The target was a DUF3795 domain-containing protein from Bacillota.

Target sequence: MREDRGMAYCGLACCVCSESDCPGCHARGCEHKDMCGILACCLRKGMDGCYVCDEFPCDEDMLKKRRVRVFNQCLQKSGPAEIMRCLKRNEEAGIRYHHTGQLIGDYDLENDRDIEELLMKGGVHSRG

Starting binder sequence: GELTEEEEEEMEKEFEELAQELQKVMKKSGISEKMIKKIFRFLRFLFDHNDYEKGMKFAKKLMKALKEAQ

Predicted starting complex, target first:
């Protein structure tokens, strides 16, 4: 896990992202920063992420994506340090944020509860 | 109009499948690994931002051009 990348303003898990050359959205040099309305909004409002916004979840299309919505909800509840600890534990156990060559990974599940349980409790313990 | 939640989920699945197919075609076409990574990173950005129409249009156009060059 690349701890220095942290969590994106939008709730993406940059620290476990398969994009090896991406510095994360909090770093200088994100090549797509000019195309991201959430980044612009967070900078304007002085927020470290959507999870601290009083208007969350707002009308931004990205926040409607199930994985993003659930990750932001978990960030609200537990804070970024706890979420990154869970992501590190999960990656060490073989849980993949992105499958090789794919836009999706193990967290892209079909319901909110399954995503939350995988993130917070890990895969092998979710049966209980 | 706006897409329903069901229609967005269908487009998400279609985009992800198309992105995987495009990646296979790019690997066969002789495009450099650096360019393949750059193109895929752009697709990931569009996918994460739910910009499926732009992303699928881009992927389909590129795949058609690469297949015609083979």

All structures and effects on binding described here were computed rather than measured.

## Candidate 1: Arg44 to Lys

Arg44, in the binder's second helix, was replaced with Lys. In the starting design, which served as the first reference, it formed a salt bridge with target Glu19, hydrogen-bonded to Ser18, His98 and the Gln102 backbone, and lay against Leu103.

Predicted affinity was far lower, and the binder could no longer be placed reliably on the target. Lysine keeps the charge, but its amino group probably could not replace a flat guanidinium group that donates hydrogen bonds in several directions.

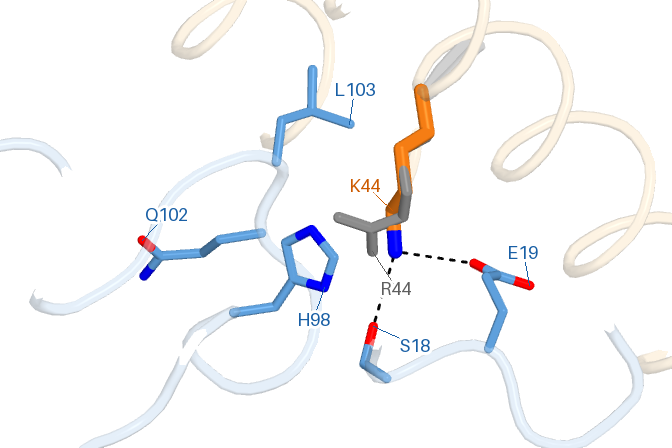
Binder Arg44 (gray) to Lys (orange), with target Ser18, Glu19, His98, Gln102 and Leu103 in blue. These views use one predicted model apiece and draw its polar contacts as dashes; the discussion ignores those that don't recur across predictions.

## Candidate 2: Asp48 to Trp

One turn along the helix, Trp replaced binder Asp48, which had paired with target Arg67 and rested against Leu12.

The substitution was predicted to weaken binding greatly. No dependable model of the complex emerged, but a plausible explanation is that Arg67 lost its countercharge while a bulky indole entered a space suited to a small carboxylate.

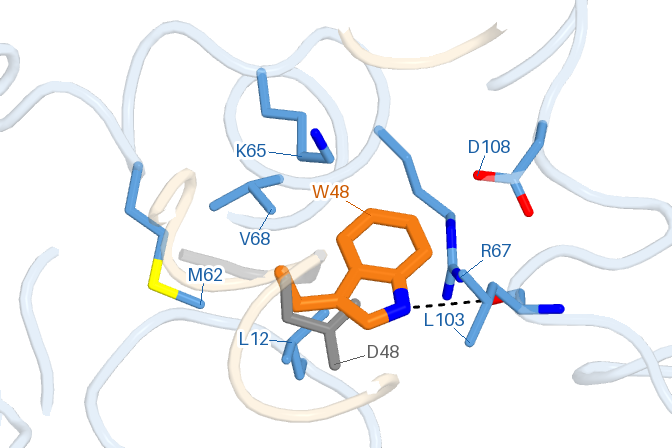
Asp48 to Trp, with target residues including Leu12, Lys65 and Arg67.

## Candidate 3: Phe40 to Met

Binder Phe40, also in the second helix, was changed to Met. Its ring had lain against Gly101, Gln102 and Leu103 in a target loop.

Predicted affinity fell. Met40 made no persistent contact with the target, and binder Ala19 lost touch with Leu103, although binder Glu16 gained contact with Gln102. The loop appeared to need a broad, rigid surface that a flexible chain could not supply.

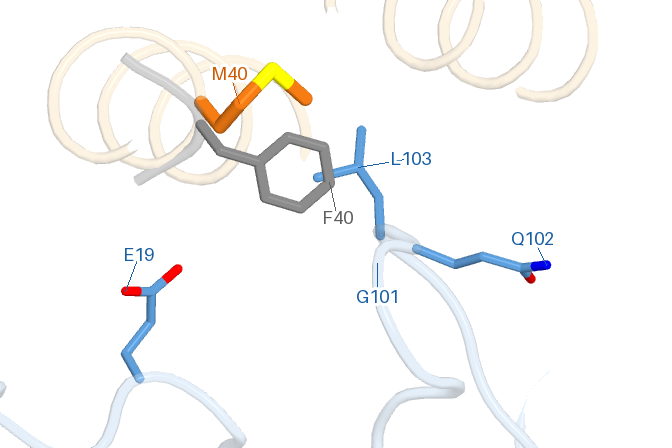
Phe40 to Met, with target Glu19, Gly101, Gln102 and Leu103.

## Candidate 4: Glu9 to Asp

In the binder's first helix, Glu9, which formed a salt bridge with target Arg66, was shortened to Asp.

This was predicted to strengthen binding, and the candidate became the reference. Asp9 made the same salt bridge, so the contacts alone did not explain the gain. A shorter side chain may give up less conformational freedom when it pairs with arginine.

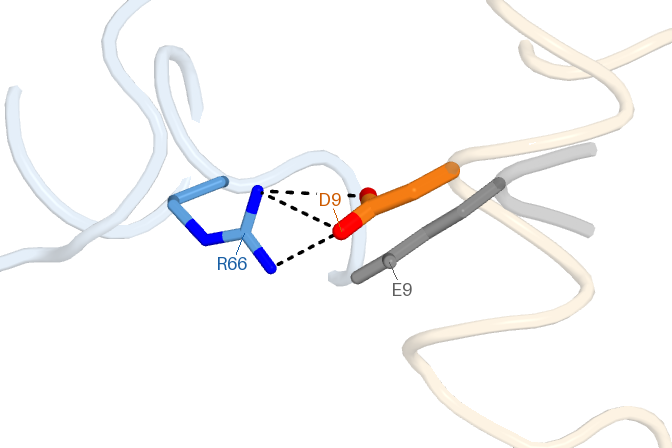
Glu9 to Asp, beside target Arg66.

## Candidate 5: Glu5 to Gln

Near the start of the first helix, binder Glu5 was replaced with Gln. The glutamate had formed salt bridges with target Arg66 and Arg69 while lying close to the like-charged Asp112.

Predicted affinity was essentially unchanged, and Glu5 was retained. Gln5 rested against Arg66 without the salt bridges. Losing the attraction to the arginines may have been offset by relief of the repulsion from Asp112.

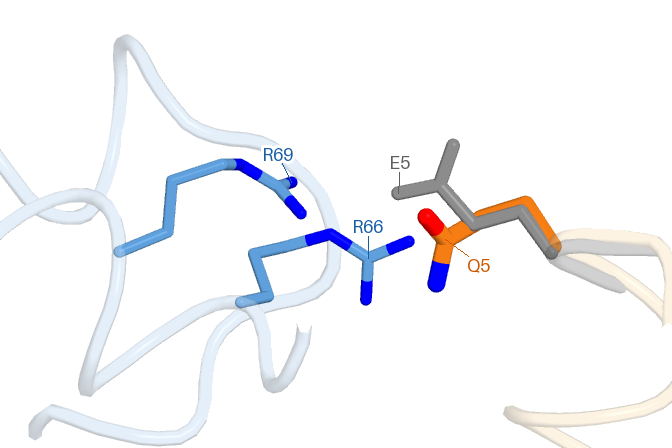
Glu5 to Gln, with target Arg66 and Arg69.

## Candidate 6: Arg41 to Ile

Ile was substituted for Arg41 in the binder's second helix. The arginine had lain against Glu19 and Asp21 in a target loop, forming salt bridges with them.

Predicted affinity dropped sharply, and the binder's position on the target became uncertain. A short, branched hydrocarbon cannot balance carboxylates, so this acidic patch probably depended on the charge and reach of arginine.

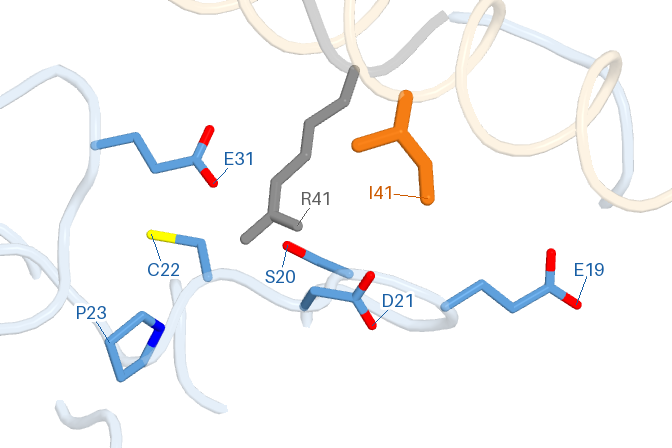
Arg41 to Ile, with target residues including Glu19, Asp21 and Glu31.

## Candidate 7: Asn50 to Met

Asn50, in the loop after the binder's second helix, was changed to Met. It had sat against target Asp61 and Lys65, hydrogen-bonding to Lys65 and to the Asp61 backbone.

Binding was predicted to stay about the same, and the substitution was not kept. Met50 contacted Asp61, Met62 and Lys65 without hydrogen bonds, while binder Gln20 parted from target Gln102. Added nonpolar contact may have compensated for the lost polar interactions.

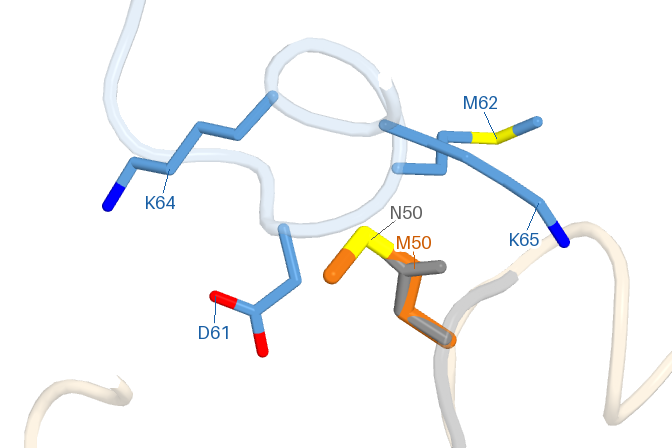
Asn50 to Met, with target Asp61, Met62, Lys64 and Lys65.

## Candidate 8: His49 to Met

At the end of the second helix, Met replaced binder His49, which had touched target Cys36 and Met62.

Predicted affinity was similar to that of the reference, which stayed in place. Met49 reached the same residues, although binder Asn50 lost its hydrogen bond to target Lys65. This sulfur-containing patch seemed to call for a suitably sized side chain more than for imidazole chemistry.

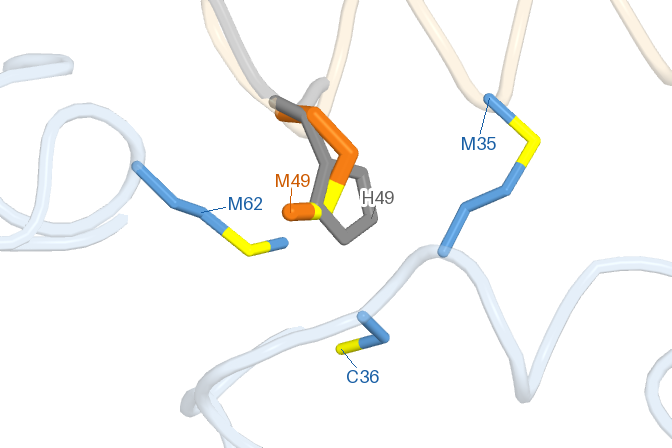
His49 to Met, with target Met35, Cys36 and Met62.

## Candidate 9: Phe40 to Asn

Binder Phe40, whose ring covered target Gly101, Gln102 and Leu103, was next replaced with Asn.

The change was predicted to weaken binding. Asn40 lost the contacts with that loop and only grazed target Glu19. Since neither a small amide nor the hydrophobic methionine had stood in for phenylalanine, the size and flat shape of the ring were probably what mattered.

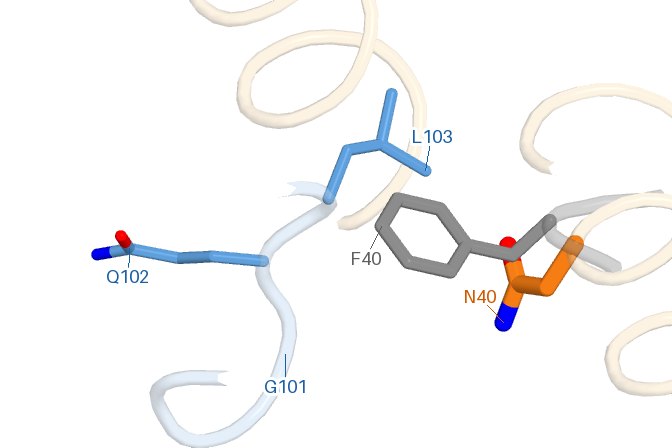
Phe40 to Asn, with target Gly101, Gln102 and Leu103.

## Candidate 10: Phe45 to Met

Phe45, in the binder's second helix, was changed to Met. In the reference it nestled against target His32, Met35 and Cys36.

This candidate had lower predicted affinity. Met45 touched only His32, binder Phe42 lost contact with His32 and Met35, and the salt bridge between binder Lys37 and target Asp21 disappeared. The ring likely both filled its own site and helped seat the neighbouring part of the helix.

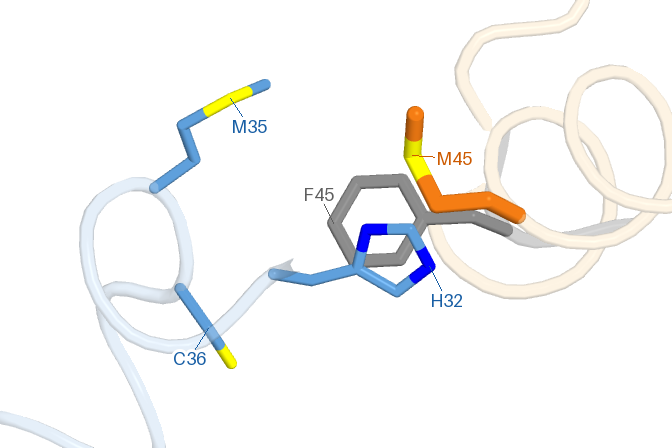
Phe45 to Met, with target His32, Met35 and Cys36.

## Candidate 11: Tyr52 to Lys

In the binder's third helix, Lys replaced Tyr52, which had hydrogen-bonded to target Lys65.

Binding was predicted to be much weaker, and the model gave no trustworthy arrangement of the two proteins. The hydrogen bond alone seemed too little to explain this. The new positive charge may have repelled Lys65, or removing the ring may have disturbed the binder's own packing.

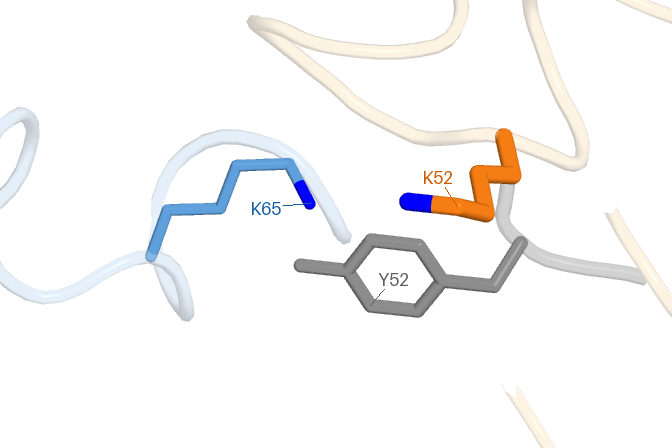
Tyr52 to Lys, beside target Lys65.

## Candidate 12: Phe47 to Leu

Binder Phe47, in the second helix, was replaced with Leu. Its side chain had met target Leu103 and Ile104, and its backbone had hydrogen-bonded to Lys65.

Predicted affinity declined. Leu47 kept the backbone bond and the Leu103 contact but no longer reached Ile104. Binder Leu43 and Arg44 gained interactions with Leu103, whereas binder Gln20, Lys37 and Asn50 lost interactions with target Gln102, Asp21 and Lys65, respectively. Leucine was probably too short to span the hydrophobic pair, letting the interface shift.

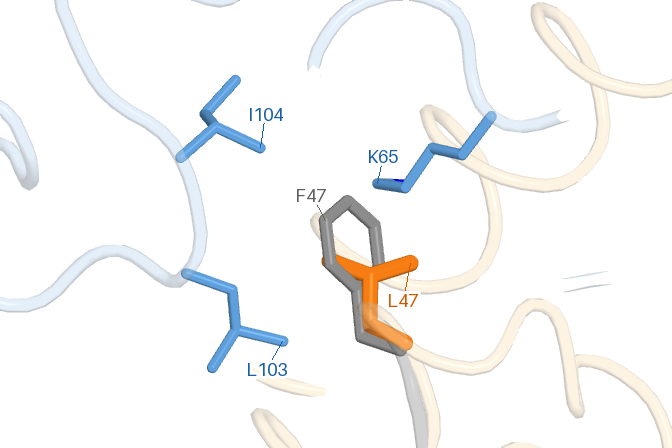
Phe47 to Leu, with target Lys65, Leu103 and Ile104.

## Candidate 13: Phe45 to Ile

Ile was placed at binder position 45, where Phe contacted target His32, Met35 and Cys36.

The substitution was predicted to weaken binding. Ile45 retained only His32, binder Phe42 lost its own His32 contact, and the salt bridges from binder Lys37 to target Asp21 and from binder Arg41 to target Glu19 were lost. As with methionine, hydrophobicity without the breadth of the ring appeared insufficient.

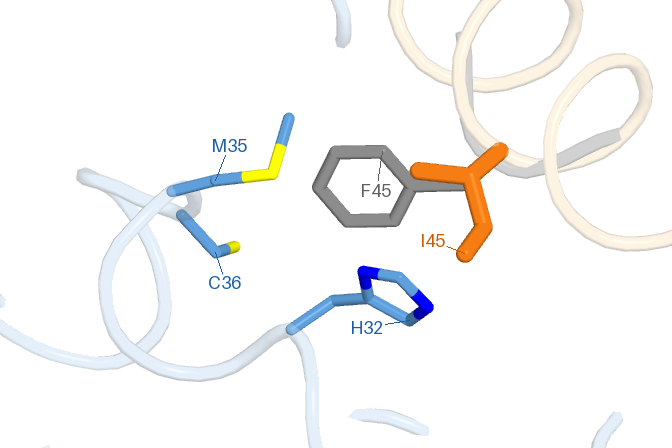
Phe45 to Ile, with target His32, Met35 and Cys36.

## Candidate 14: Glu5 to Tyr

Binder Glu5, paired with target Arg66 and Arg69 and close to Asp112, was changed to Tyr.

Predicted affinity was lower, and Tyr5 made only glancing contact with the arginines. Because neutral glutamine had been tolerated, loss of charge was unlikely to be the whole cause. The stiff ring probably could not settle against Arg66 as a slimmer, flexible chain could.

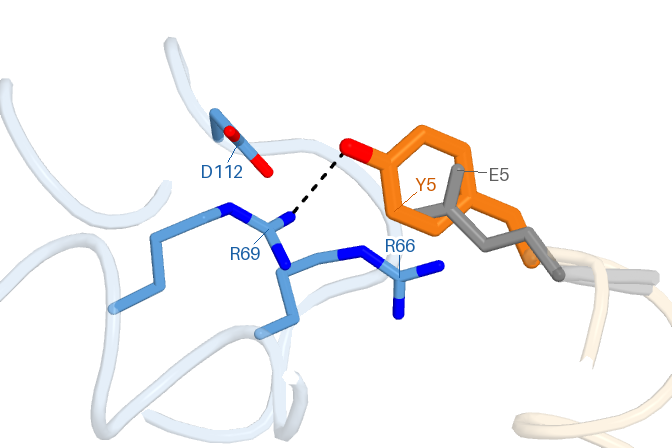
Glu5 to Tyr, with target Arg66, Arg69 and Asp112.

## Candidate 15: Phe45 to His

His replaced binder Phe45, exchanging the ring that lay against target His32, Met35 and Cys36 for an imidazole.

Weaker binding was predicted. His45 touched only target His32, which binder Phe42 no longer contacted. Binder Lys37 also lost its salt bridge to target Asp21, and binder Asn50 its hydrogen bond to target Lys65. Together, the substitutions at this position suggested a need for a ring both large and nonpolar.

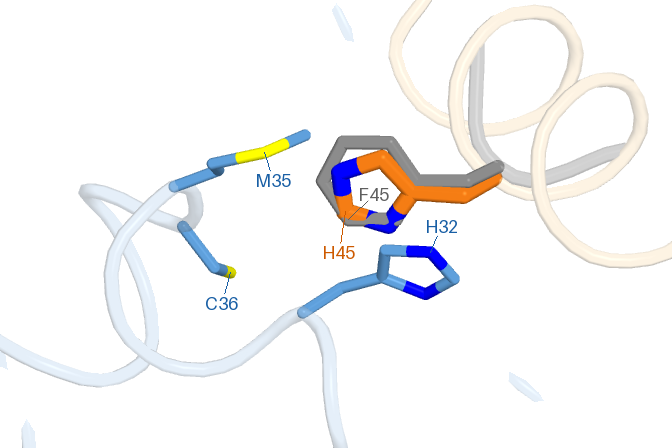
Phe45 to His, with target His32, Met35 and Cys36.

## Candidate 16: Phe47 to Gln

Binder Phe47, which spanned target Leu103 and Ile104 and bonded to Lys65 through its backbone, was changed to Gln.

Predicted affinity fell below that of the reference. Like leucine, Gln47 kept the backbone bond and Leu103 but lost Ile104. Binder Leu43 gained contact with Leu103, while binder Gln20 left target Gln102 and binder Asn50 lost its hydrogen bond to Lys65. The similar behaviour of polar and nonpolar replacements pointed to the reach of phenylalanine as the likely requirement.

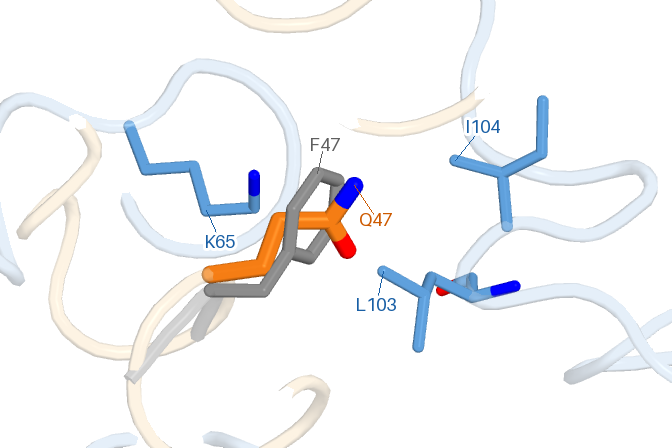
Phe47 to Gln, with target Lys65, Leu103 and Ile104.

## Candidate 17: Glu16 to Asn

In the first helix, binder Glu16 was replaced with Asn. It had lain along target Gln102, Leu103 and Ile104 and hydrogen-bonded to the Leu103 backbone.

Predicted affinity was higher, and this candidate, carrying Asp9 and Asn16, became the reference. Asn16 preserved the backbone bond and the Ile104 contact and added a hydrogen bond to Gln102, although binder Lys37 lost its salt bridge to target Asp21. A compact amide, able both to donate and to accept hydrogen bonds, probably matched this loop better than a carboxylate.

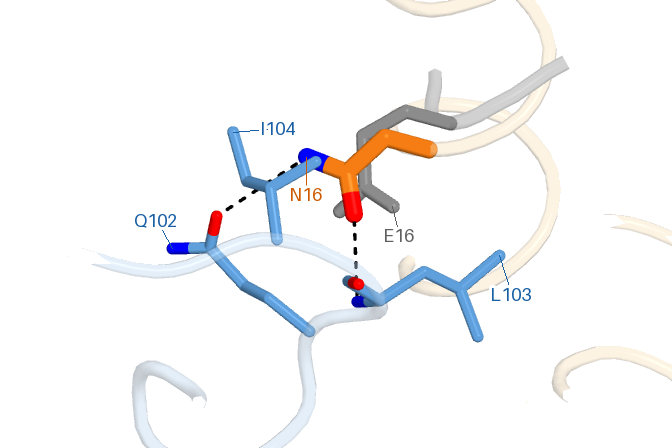
Glu16 to Asn, with target Gln102, Leu103 and Ile104.

## Candidate 18: Glu12 to Asp

One turn earlier, binder Glu12 was shortened to Asp. It had formed a salt bridge with target Lys65 while sitting near the acidic Asp108.

The substitution was predicted to strengthen binding and was carried into the reference. Asp12 kept the salt bridge without the close approach to Asp108, which suggested that it preserved the attraction while easing a repulsion. Binder Tyr52 lost its hydrogen bond to Lys65, so that bond appeared dispensable.

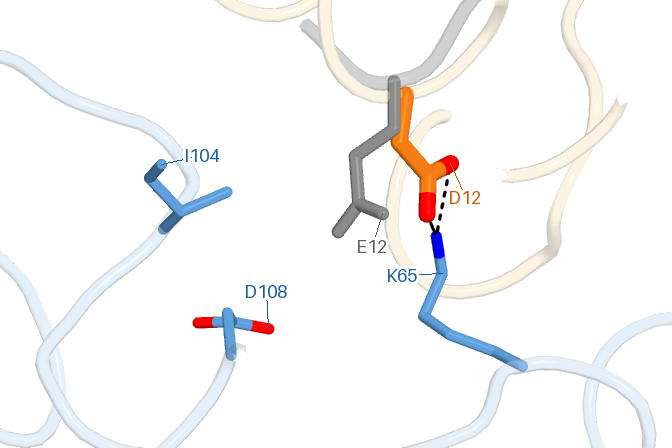
Glu12 to Asp, with target Lys65, Ile104 and Asp108.

## Candidate 19: Phe42 to Met

Met replaced Phe42, which contacted target His32 and Met35 from the binder's second helix.

Predicted affinity showed no appreciable change, and the reference was retained. Met42 maintained those contacts, and binder Arg41 came to rest against His32. Unlike position 45, this position seemed to be served equally well by a flexible hydrophobic chain.

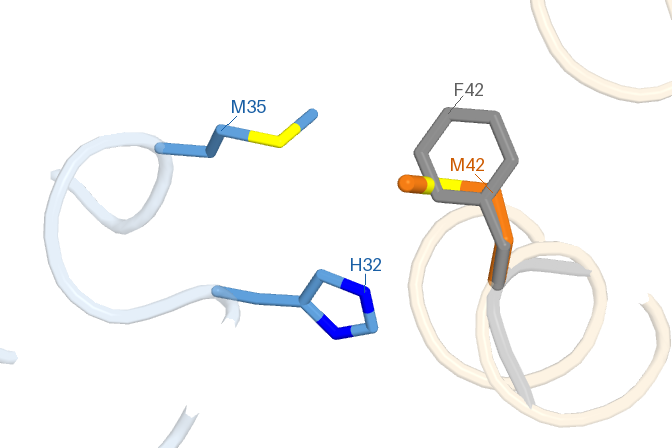
Phe42 to Met, with target His32 and Met35.

## The final design and the target's preferences

The best design was candidate 18, which combined Glu9 to Asp, Glu12 to Asp and Glu16 to Asn. Its predicted affinity was far higher than that of the starting design, and its interface was modelled with confidence.

Final binder sequence: GELTEEEEDEMDKEFNELAQELQKVMKKSGISEKMIKKIFRFLRFLFDHNDYEKGMKFAKKLMKALKEAQ

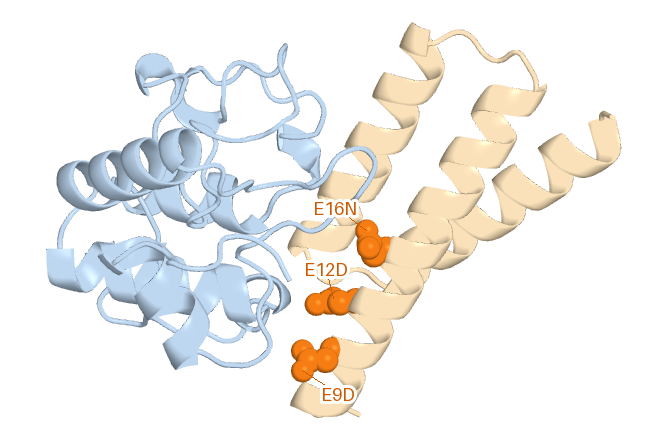
The final complex, with the target in pale blue, the binder in pale orange and the side chains that differ from the start as orange spheres.

The predictions favored a binder anchored by its second helix. Arg41 met the acidic target residues Glu19, Asp21 and Glu31, Arg44 linked Ser18 and Glu19 to His98 and Gln102, and Asp48 paired with target Arg67. Phenylalanine was preferred at binder position 40 against target Gly101 to Leu103, at 45 against His32, Met35 and Cys36, and at 47 against Leu103 and Ile104.

Along the first helix, the predictions favored short polar side chains: Asp at positions 9 and 12 for target Arg66 and Lys65, and Asn at 16 for Gln102 and the Leu103 backbone. Binder positions 42, 49 and 50 each tolerated Met, and position 5 tolerated Gln, without gain. The predictions disfavored smaller or more flexible replacements for the rings at 40, 45 and 47, as well as Tyr at 5. They weighed most heavily against hydrophobic residues in place of Arg41 or Asp48, and against Lys in place of Arg44 or Tyr52.